Designing an antibody Fv against the PQQ synthesis protein PqqD

The target is coenzyme PQQ synthesis protein D (PqqD) from Eubacteriales.

Target sequence: MAKKKSENYLDFIPVINPKNDWSEGEDGIVTIHMVHRGFYATIAQKVFHTPRVSHIKLDEYGSFLWKRINGERTVGQLAQQLKEQFGDQAEPLYDRLVKYMQILRNNEFILFRGKDKVKE

Starting design, heavy then light variable domain: VH: EVQLVESGGGVVQPGGSLRLSCAASGFTDSGYSMSWIRQAPGKGLEWVSGIYGFFSLPYYRDSVKGRFTISRDNSRKTLYLQMNSLRAEDTAVYYCARDSDYSYAGEAFAYWGQGTTVTVSS VL: DIVMTQTPLSLPVTPGEPASISCRSNQDLLDVFGFEYLEWYLQKPGQSPRLLIYKASDRASGVPDRFSGSGAGTDFTLRISRVEAEDVGVYYCMQSLNQPYTFGQGTKVDIK

Modelled complex:
């Protein structure tokens, strides 16, 4: 039985999803402004007084990575830049980066060029 | 040896607040993900919130979004959960858990604290 | 949310006999990286959970080889080849493919 063919994730090129805004503080720390949309989010906002926008503050490492996602760099190139900037503090670099890329994609904070559709 | 010790639990009225802490020792870097997992009396396990890897990207289950805030102080190796607008259904033992040392992109919670009890009652 | 369904919910066992617990997800747990994002935990009475299996089939450090995990896609099994009295407790599967991470309902294993 043939195994499902895996792709080299390190060759994927992430793109910031424009649907969520973000900002950078004076210390270089990035905050993602995640807008809650859809039927259940609207009910939660109106009935339970939950916030319409969540502010997701990244740490130093995440902020460094986020600012270097430009739609041209591969995941592997981003990993090398994290290694160059943070040295051994970034280890185990590739396992953590792969998990983070999956989380970012699943929350639609990023898209992979040529893999995901870019939405307006 | 990795050890996780939770604190900050207690009894609080509905609408109140608590801050849970998880002191971590025995690990040498901040690259591992950490989570809060709770267990209501007589019930199963429920993942609540996590902070992932050296990016410190927080995430929450829907029922706690806007009420709970997870954070991590890497210099003190401490994970926090600020719980506001507490409800009776938040009553549980809250465990702090850390991802394993294995080369694995999923969450394999190999390290758990003893838990701290949160009771929300009138 | 990915829903994890365990069967049976209660499993009386006889020491020395094999036992199996089923875990089914409503979504495929295999990702493009080739991992099955399925974990198994044991919570003994009065204790915190202990990791048994990750990646559907890999044993965690210090876990006896009588425990094995198998399955793929949406159907997973934890097998104990020869049950011992110390194996009593509640077994949980968990998916770690997508947040929120979710557990099965638990399977209480107890001595007949």
């Amino acid at each position: 039985m043939a195994k499902k063919k895996s792709e080299n994730y390190l060759d994927f090129i992430p793109v910031i999803n424009p649907k969520n805004d973000w900002s950078e503080g004076e210390d270089g720390i990035v905050t993602i402004h995640m807008v809650h949309r859809g039927f259940y989010a609207t009910i939660a906002q109106k009935v339970f007084h939950t916030p319409r926008v969540s502010h997701i503050k990244l740490d130093e490492y995440g902020s460094f990575l986020w600012k270097r996602i430009n739609g041209e760099r591969t995941v592997g190139q981003l990993a090398q830049q994290l290694k160059e900037q943070f040295g051994d503090q970034a280890e185990p670099l590739y396992d953590r980066l792969v998990k983070y890329m999956q989380i970012l994609r699943n929350n639609e904070f990023i898209l992979f060029r040529g893999k995901d559709k870019v939405k307006e | 040896e990795v050890q996780l010790v939770e604190s900050g639990g207690g009894v609080v009225q509905p609408g109140g607040s608590l801050r849970l802490s998880c002191a971590a020792s025995g690990f040498t870097d901040s690259g591992y993900s950490m989570s809060w997992i709770r267990q209501a009396p007589g019930k199963g396990l429920e993942w609540v919130s996590g902070i992932y890897g050296f990016f410190s990207l927080p995430y929450y289950r829907d029922s706690v979004k806007g009420r709970f805030t997870i954070s991590r102080d890497n210099s003190r190796k401490t994970l926090y959960l600020q719980m506001n607008s507490l409800r009776a259904e938040d009553t549980a033992v809250y465990y702090c858990a850390r991802d394993s040392d294995y080369s694995y992109a999923g969450e394999a919670f190999a390290y758990w604290g003893q838990g701290t009890t949160v009771t929300v009652s009138s | 949310d990915i829903v994890m369904t365990q069967t049976p919910l209660s499993l009386p066992v006889t020491p020395g006999e094999p036992a199996s617990i089923s875990c089914r997800s409503n979504q495929d747990l295999l990702d493009v990286f080739g991992f099955e994002y399925l974990e198994w935990y044991l919570q003994k009475p009065g204790q915190s959970p202990r990791l048994l299996i990750y990646k559907a089939s890999d044993r965690a450090s210090g876990v006896p080889d009588r425990f094995s995990g198998s399955g793929a896609g949406t159907d997973f099994t934890l097998r104990i080849s020869r049950v011992e009295a110390e194996d009593v407790g509640v077994y949980y599967c968990m998916q770690s493919l997508n947040q929120p991470y979710t557990f099965g309902q638990g399977t209480k294993v107890d001595i007949k």

Every structure and every effect on binding described here was computed by a prediction model, and none was measured in a laboratory. Residues are numbered sequentially along each chain shown, not by an antibody numbering scheme.

Trial 1. Four replacements were made in the starting design, the first template: heavy D29R, heavy G31Q, heavy A105D and light F33E. Heavy D29 and G31, in CDR-H1, lay lightly against the target's E91 and R96, and heavy A105, in CDR-H3, lightly touched its V98 and K99. Light F33, in CDR-L1, was the more engaged residue, its ring resting on the target's Y9, V98 and Q102. Together the four are predicted to diminish binding, so the template stayed as it was. The model found no placement it trusted, so no new contacts can be read. One likely factor is the acid at light 33, a poor substitute for a ring beside V98.

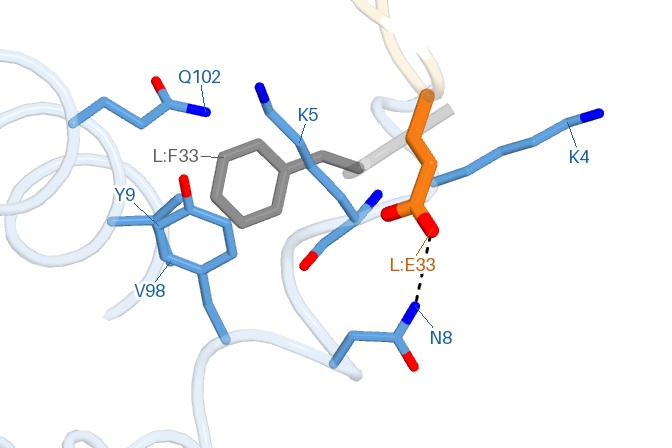
Light F33E, with the old side chain in gray, the new one in orange and target residues including Y9, V98 and Q102 in blue. In every panel, a dashed line is a polar contact in that particular model; only those that persist from model to model count as bonds in the text.

Trial 2. Next came heavy Y32S, heavy S33N, heavy Y52R and heavy F54I. Heavy Y32 and S33, in CDR-H1, made only light contact, with the target's P92 and R96 and with its K99. The two CDR-H2 residues did more: heavy Y52 packed against the target's I103, and heavy F54 covered Y61, L82 and R96. Predicted binding is reduced, and the template was kept. Again the model offered no reliable arrangement of the complex. Putting a charged arginine beside greasy I103 may have contributed, though the trial cannot separate the four changes.

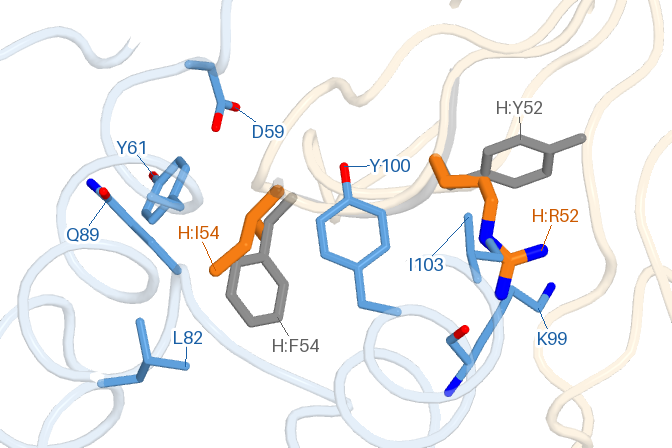
Heavy F54I and Y52R laid onto the earlier design's pose, near the target's Y61, L82, K99 and I103.

Trial 3. This trial combined heavy Y52R, heavy Y104E, heavy A105R and light F33D. In the template, heavy Y52 packed on the target's I103, and light F33 on its Y9, V98 and Q102. In CDR-H3, heavy Y104 sat lightly by the target's D95, and heavy A105 by V98 and K99. The predicted effect is negative, and the template did not change. No trustworthy pose emerged. All four replacements bring in charge, and at heavy 52 and light 33 it displaces an aromatic ring from a largely nonpolar contact, which is a plausible reason for the loss.

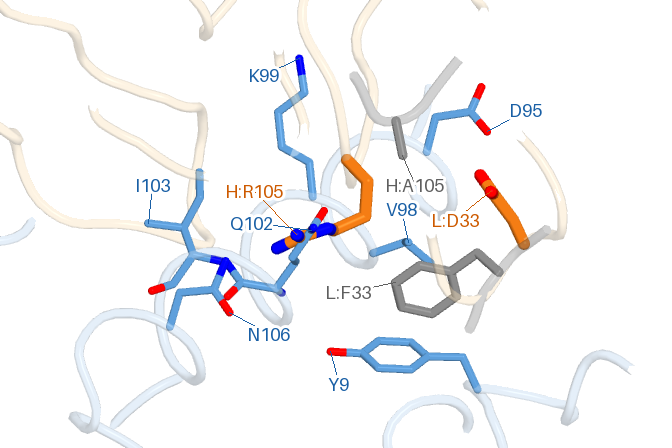
Light F33D and heavy A105R laid onto the earlier design's pose, near the target's Y9, D95, V98 and K99.

Trial 4. The replacements were heavy Y52G, heavy L57R, heavy Y59K and light Y101I. Three are in CDR-H2, where heavy Y52 met the target's I103, heavy L57 packed on I56 and F109, and heavy Y59 lay against N107. Light Y101, in CDR-L3, had no steady contact with the target. This variant is expected to be a weaker binder, so the template carried on unaltered. The model could not place it with confidence. Arginine is a doubtful stand-in for leucine against I56 and F109, and that may be part of the cost.

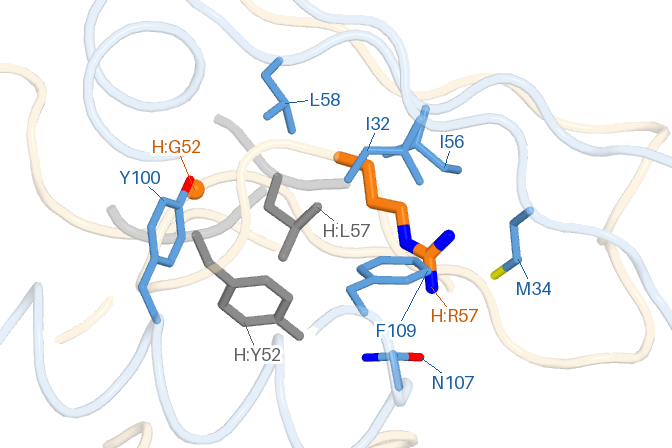
Heavy L57R and Y52G laid onto the earlier design's pose, near the target's I56, Y100 and F109.

Trial 5. Here heavy G31Q, heavy Y52W, heavy F54L and light D31E were tried together. Heavy G31 brushed the target's R96, and light D31, in CDR-L1, brushed its Q102. Heavy Y52 packed on I103, and heavy F54 on Y61, L82 and R96. The set is predicted to impair binding, and the template remained in place. There was no dependable pose to inspect. Both CDR-H2 replacements are still hydrophobic and the light-chain change keeps its charge, so the contacts do not explain the result.

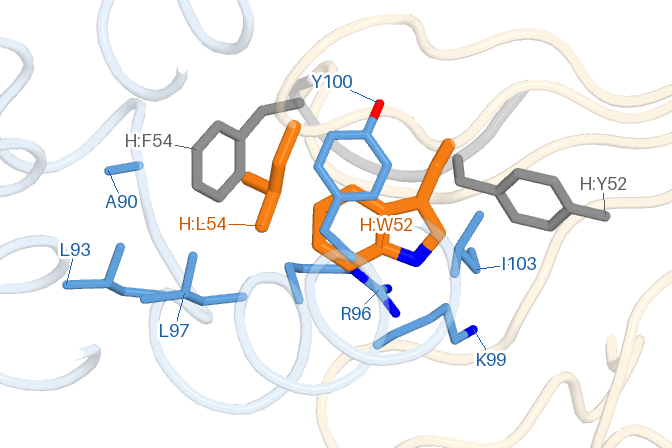
Heavy F54L and Y52W laid onto the earlier design's pose, near the target's L93, R96, K99 and I103.

Trial 6. Only two residues changed: heavy F54W and heavy S103R. Heavy F54 packed on the target's Y61, L82 and R96, while heavy S103, in CDR-H3, formed a hydrogen bond with its D95. Predicted binding is unchanged, and the template was retained. Heavy W54 kept all the contacts of the old ring and added A90. Heavy R103 gave up the bond to D95 and packed on P92 instead, and heavy Y52 gained contact with K99. The larger aromatic surface and the lost hydrogen bond may roughly offset each other.

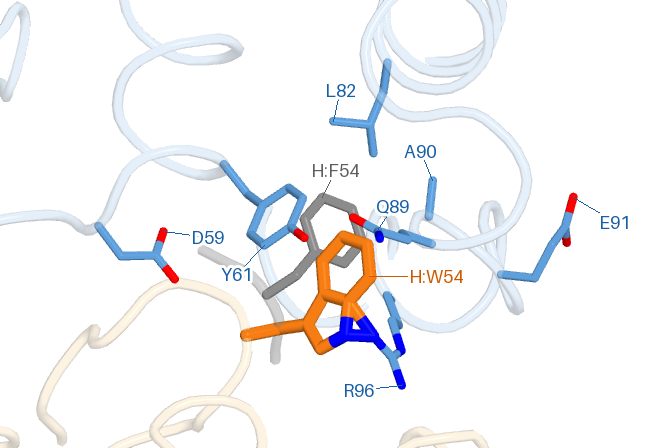
Heavy F54W near the target's Y61, L82, A90 and R96.

Trial 7. Attention moved to the light chain, with light V32I, light F33K and light N98R. Light V32 only grazed the target's S6, light F33 packed on Y9, V98 and Q102, and light N98, in CDR-L3, hydrogen-bonded to N106. The predicted effect is neutral, so the template still stood. The binder shifted on the target. Light I32 now packed on F12 and F112, light K33 kept only loose contact with its old neighbors, and light R98 packed on N106. Heavy K65 reached H36, but the backbone hydrogen bond from heavy G106 to K99 was lost. Gains and losses seem to balance.

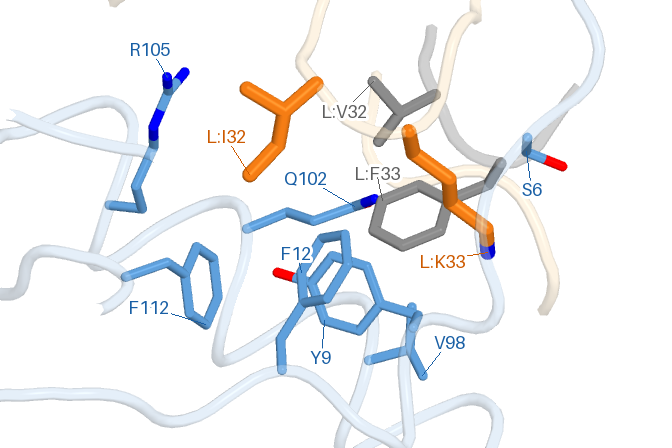
Light F33K and V32I near the target's Y9, F12, V98 and F112.

Trial 8. Four replacements followed: heavy Y52D, heavy F55Y, heavy S103G and light F33M. Heavy Y52 packed on the target's I103, heavy F55 on its Y100, and light F33 on Y9, V98 and Q102, while heavy S103 held its hydrogen bond to D95. This version is predicted to diminish binding, and the template was left alone. The model reached no reliable pose. An acid beside I103 is a plausible drawback, but any of the other three could share the blame.

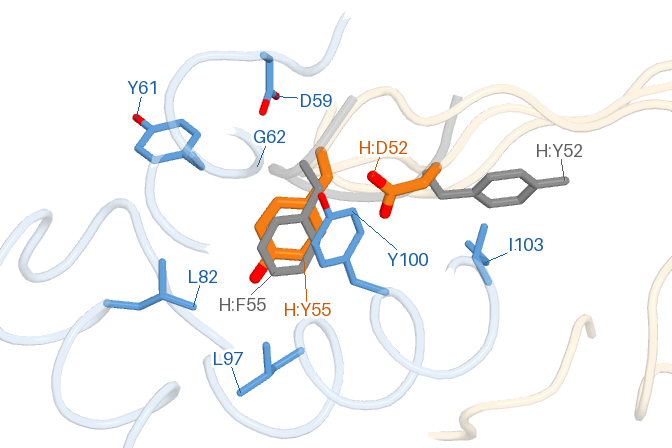
Heavy F55Y and Y52D near the target's Y61, L82, Y100 and I103.

Trial 9. The set was heavy Y52I, heavy G106Y, light V32L and light N98R. Heavy Y52 packed on the target's I103, and heavy G106 made a backbone hydrogen bond to K99. Light V32 grazed S6, and light N98 hydrogen-bonded to N106. The variant is predicted to boost binding, and it became the new template. The pose shifted. Heavy I52 packed on Y100 and I103, and light L32 on R105, F112 and K115. Light R98 formed a salt bridge with E108, bonded to the backbone of N106 and packed on N107. Light L97 and Q99 also picked up contacts with N106 and N107, while heavy Y106 only skimmed K99. The new charge pairing with E108 probably helped, but credit belongs to the set.

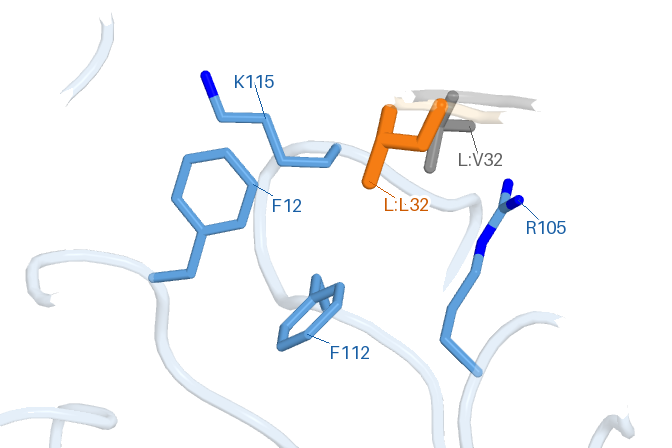
Light V32L, with the old binder laid onto the new pose, near the target's F12, R105, F112 and K115.

Trial 10. Starting from that template, heavy P58D, heavy Y106E and light L97V were introduced. Heavy P58, in CDR-H2, packed on the target's I56, heavy Y106 lay loosely by K99, and light L97 packed on N106. Predicted binding is reduced, and the template from trial 9 was kept. Heavy D58 lost its target contact, and heavy E106 touched K99 no more firmly than tyrosine had. Light V97 made a backbone hydrogen bond to N106, but light R98 no longer packed on N107. Replacing proline with a charged acid beside nonpolar I56 is one likely cause.

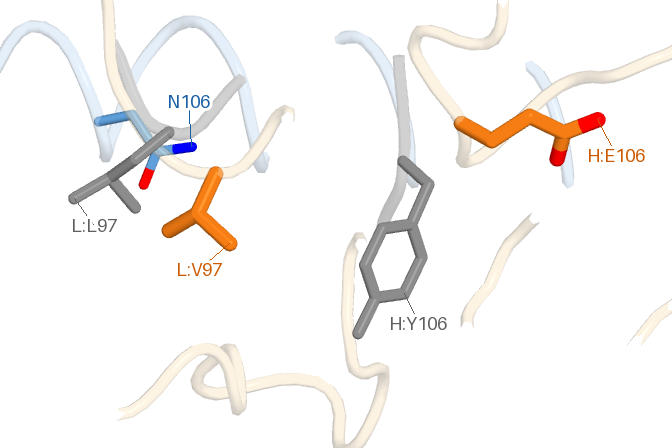
Light L97V and heavy Y106E near the target's N106.

Trial 11. Two replacements were made: heavy G53S and light F33K. Heavy G53, in CDR-H2, had no steady target contact. Light F33 now packed on the target's Y9, F12 and Q102. The pair is predicted to improve binding and was carried forward as the template. Heavy S53 came lightly against Y100 and I103, and light K33 still packed on Y9 and Q102 without F12. Elsewhere, heavy R76 formed a salt bridge with D59, and heavy L57 exchanged Y100 for I56. Lysine's long chain can apparently cover Y9 as the ring did, though the trial does not show which replacement mattered more.

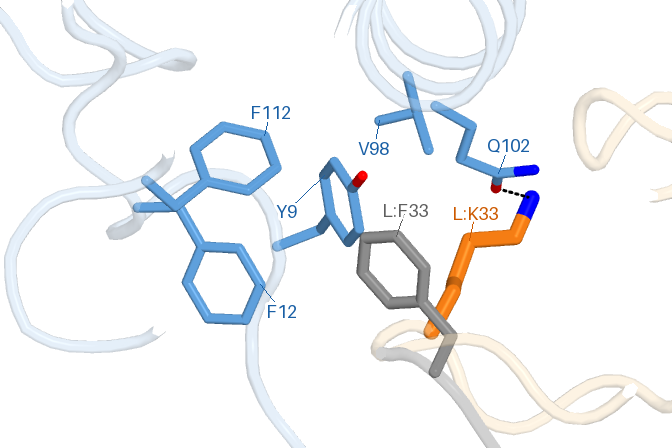
Light F33K near the target's Y9, F12, V98 and Q102.

Trial 12. Next came heavy P58I, heavy D99E, heavy Y102D and heavy F109L. Heavy P58 packed on the target's I56, and heavy D99, in CDR-H3, held a salt bridge with its K99. Heavy Y102 and F109, also in CDR-H3, had no steady target contact. The result is expected to be a stronger binder, and it became the template. Heavy I58 sat lightly on I56 and K57, and heavy E99 preserved the salt bridge. Heavy S30 gained a backbone hydrogen bond to R96, and heavy Y59 packed on I56, but the bridge from heavy R76 to D59 disappeared. Nonpolar isoleucine suits I56, yet the gain cannot be pinned to it.

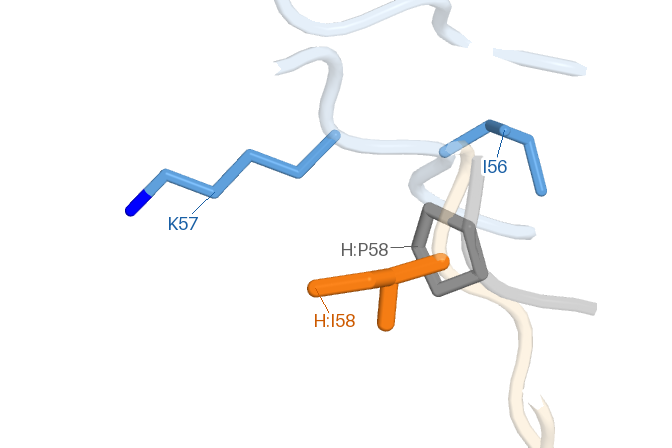
Heavy P58I near the target's I56 and K57.

Trial 13. The replacements were heavy S33E, light L32T and light F35N. Heavy S33 lightly touched the target's K99, light L32 packed on R105, F112 and K115, and light F35, in CDR-L1, had no steady target contact. The predicted effect is strongly negative, and the template held. Light T32 packed on R105 and D116, losing F112 and K115. Heavy E33 and light N35 made no steady contact, and the backbone bond from heavy S30 to R96 vanished. Threonine offers less greasy surface to F112 than leucine, but that alone hardly explains so large a drop.

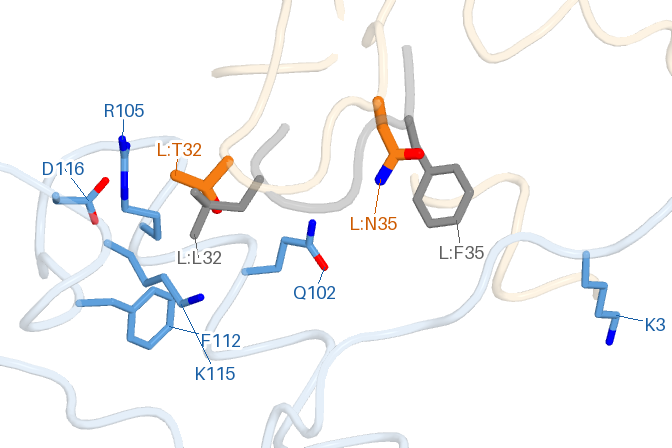
Light L32T and F35N near the target's R105, F112, K115 and D116.

Trial 14. This trial paired heavy S30W with heavy E99G. Heavy S30, in CDR-H1, made a backbone hydrogen bond to the target's R96, and heavy E99 a salt bridge with its K99. The pair is expected to be a weaker binder, so the template was unchanged. Neither new residue made steady contact, and heavy F54 lost its packing on A90. Glycine has no charge to offer K99, which probably accounts for part of the loss.

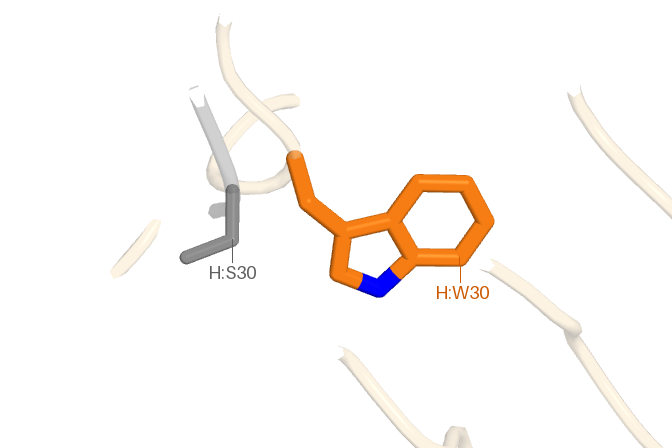
Heavy S30W, with no target residue close enough to be drawn.

Trial 15. The replacements were heavy F54G, heavy S100G and light Y101P. Heavy F54 packed on the target's Y61, A90 and R96, whereas heavy S100 and light Y101 had no steady target contact. Predicted binding is improved, and this variant became the template. Heavy G54 lost the ring but made a backbone hydrogen bond to R96. Heavy S56 formed backbone hydrogen bonds with D59, and heavy D62 bonded to S54, while heavy S30 lost its bond to R96. Small, flexible glycine may have let the loop settle closer, although the other two replacements cannot be ruled out as contributors.

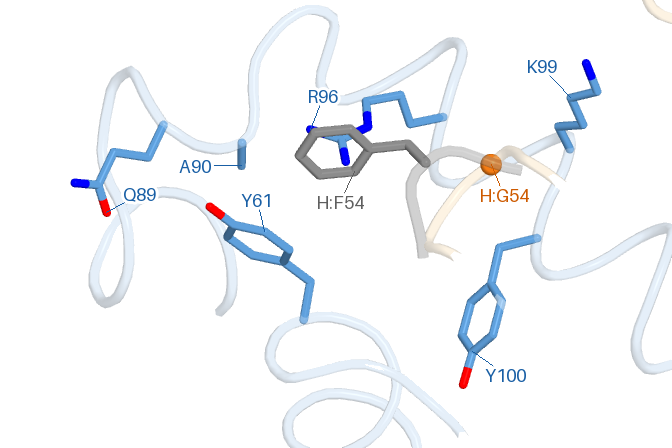
Heavy F54G near the target's Y61, A90, R96 and Y100.

The design from trial 15 is the best overall, and is expected to be a far stronger binder than the starting one.

Final design, heavy then light variable domain: VH: EVQLVESGGGVVQPGGSLRLSCAASGFTDSGYSMSWIRQAPGKGLEWVSGIISGFSLIYYRDSVKGRFTISRDNSRKTLYLQMNSLRAEDTAVYYCAREGDDSYAYEALAYWGQGTTVTVSS VL: DIVMTQTPLSLPVTPGEPASISCRSNQDLLDLKGFEYLEWYLQKPGQSPRLLIYKASDRASGVPDRFSGSGAGTDFTLRISRVEAEDVGVYYCMQSLRQPPTFGQGTKVDIK

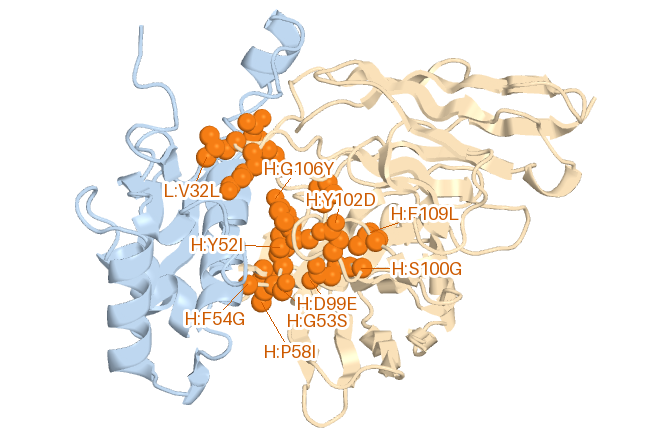
The whole final complex, with the target in pale blue, the binder in pale orange and the side chains that differ from the start as orange spheres.

What this target wants from a binder, as far as the predictions show, begins with a mostly nonpolar CDR-H2. In the final model, heavy F55 is the central residue, packing on Y61, L65, L82, R96, L97 and Y100. Its one replacement, tyrosine, was in a losing set. Heavy I52 and L57 pack on I103, and L57 also on I56. At heavy 52, the predictions favor isoleucine, while arginine, aspartate, glycine and tryptophan all appeared in losing sets. Heavy 58 also looks better nonpolar than acidic. Heavy 54 is less settled: tryptophan was neutral, isoleucine and leucine sat in losing sets, and glycine came with a gain in a later template, where its backbone reaches R96.

Charge is favored where it has a partner. An acid at heavy 99 pairs with the target's K99, and arginine at light 98 pairs with E108. At light 33, lysine is tolerated and may help by lying on Y9, whereas both acids tried there were in losing sets. Light 32 favors leucine, which packs on F112, R105 and K115, and threonine there was part of the heaviest loss. Tyrosine at heavy 106 packs on Q102 and I103 and bonds to N106, and glutamate in its place went with a loss.

The main things to avoid are charges set against I56 and I103, acids at light 33, and the loss of the acid at heavy 99. Most replacements were tested in groups, so these are leanings rather than rules, and single replacements would be the way to sharpen them.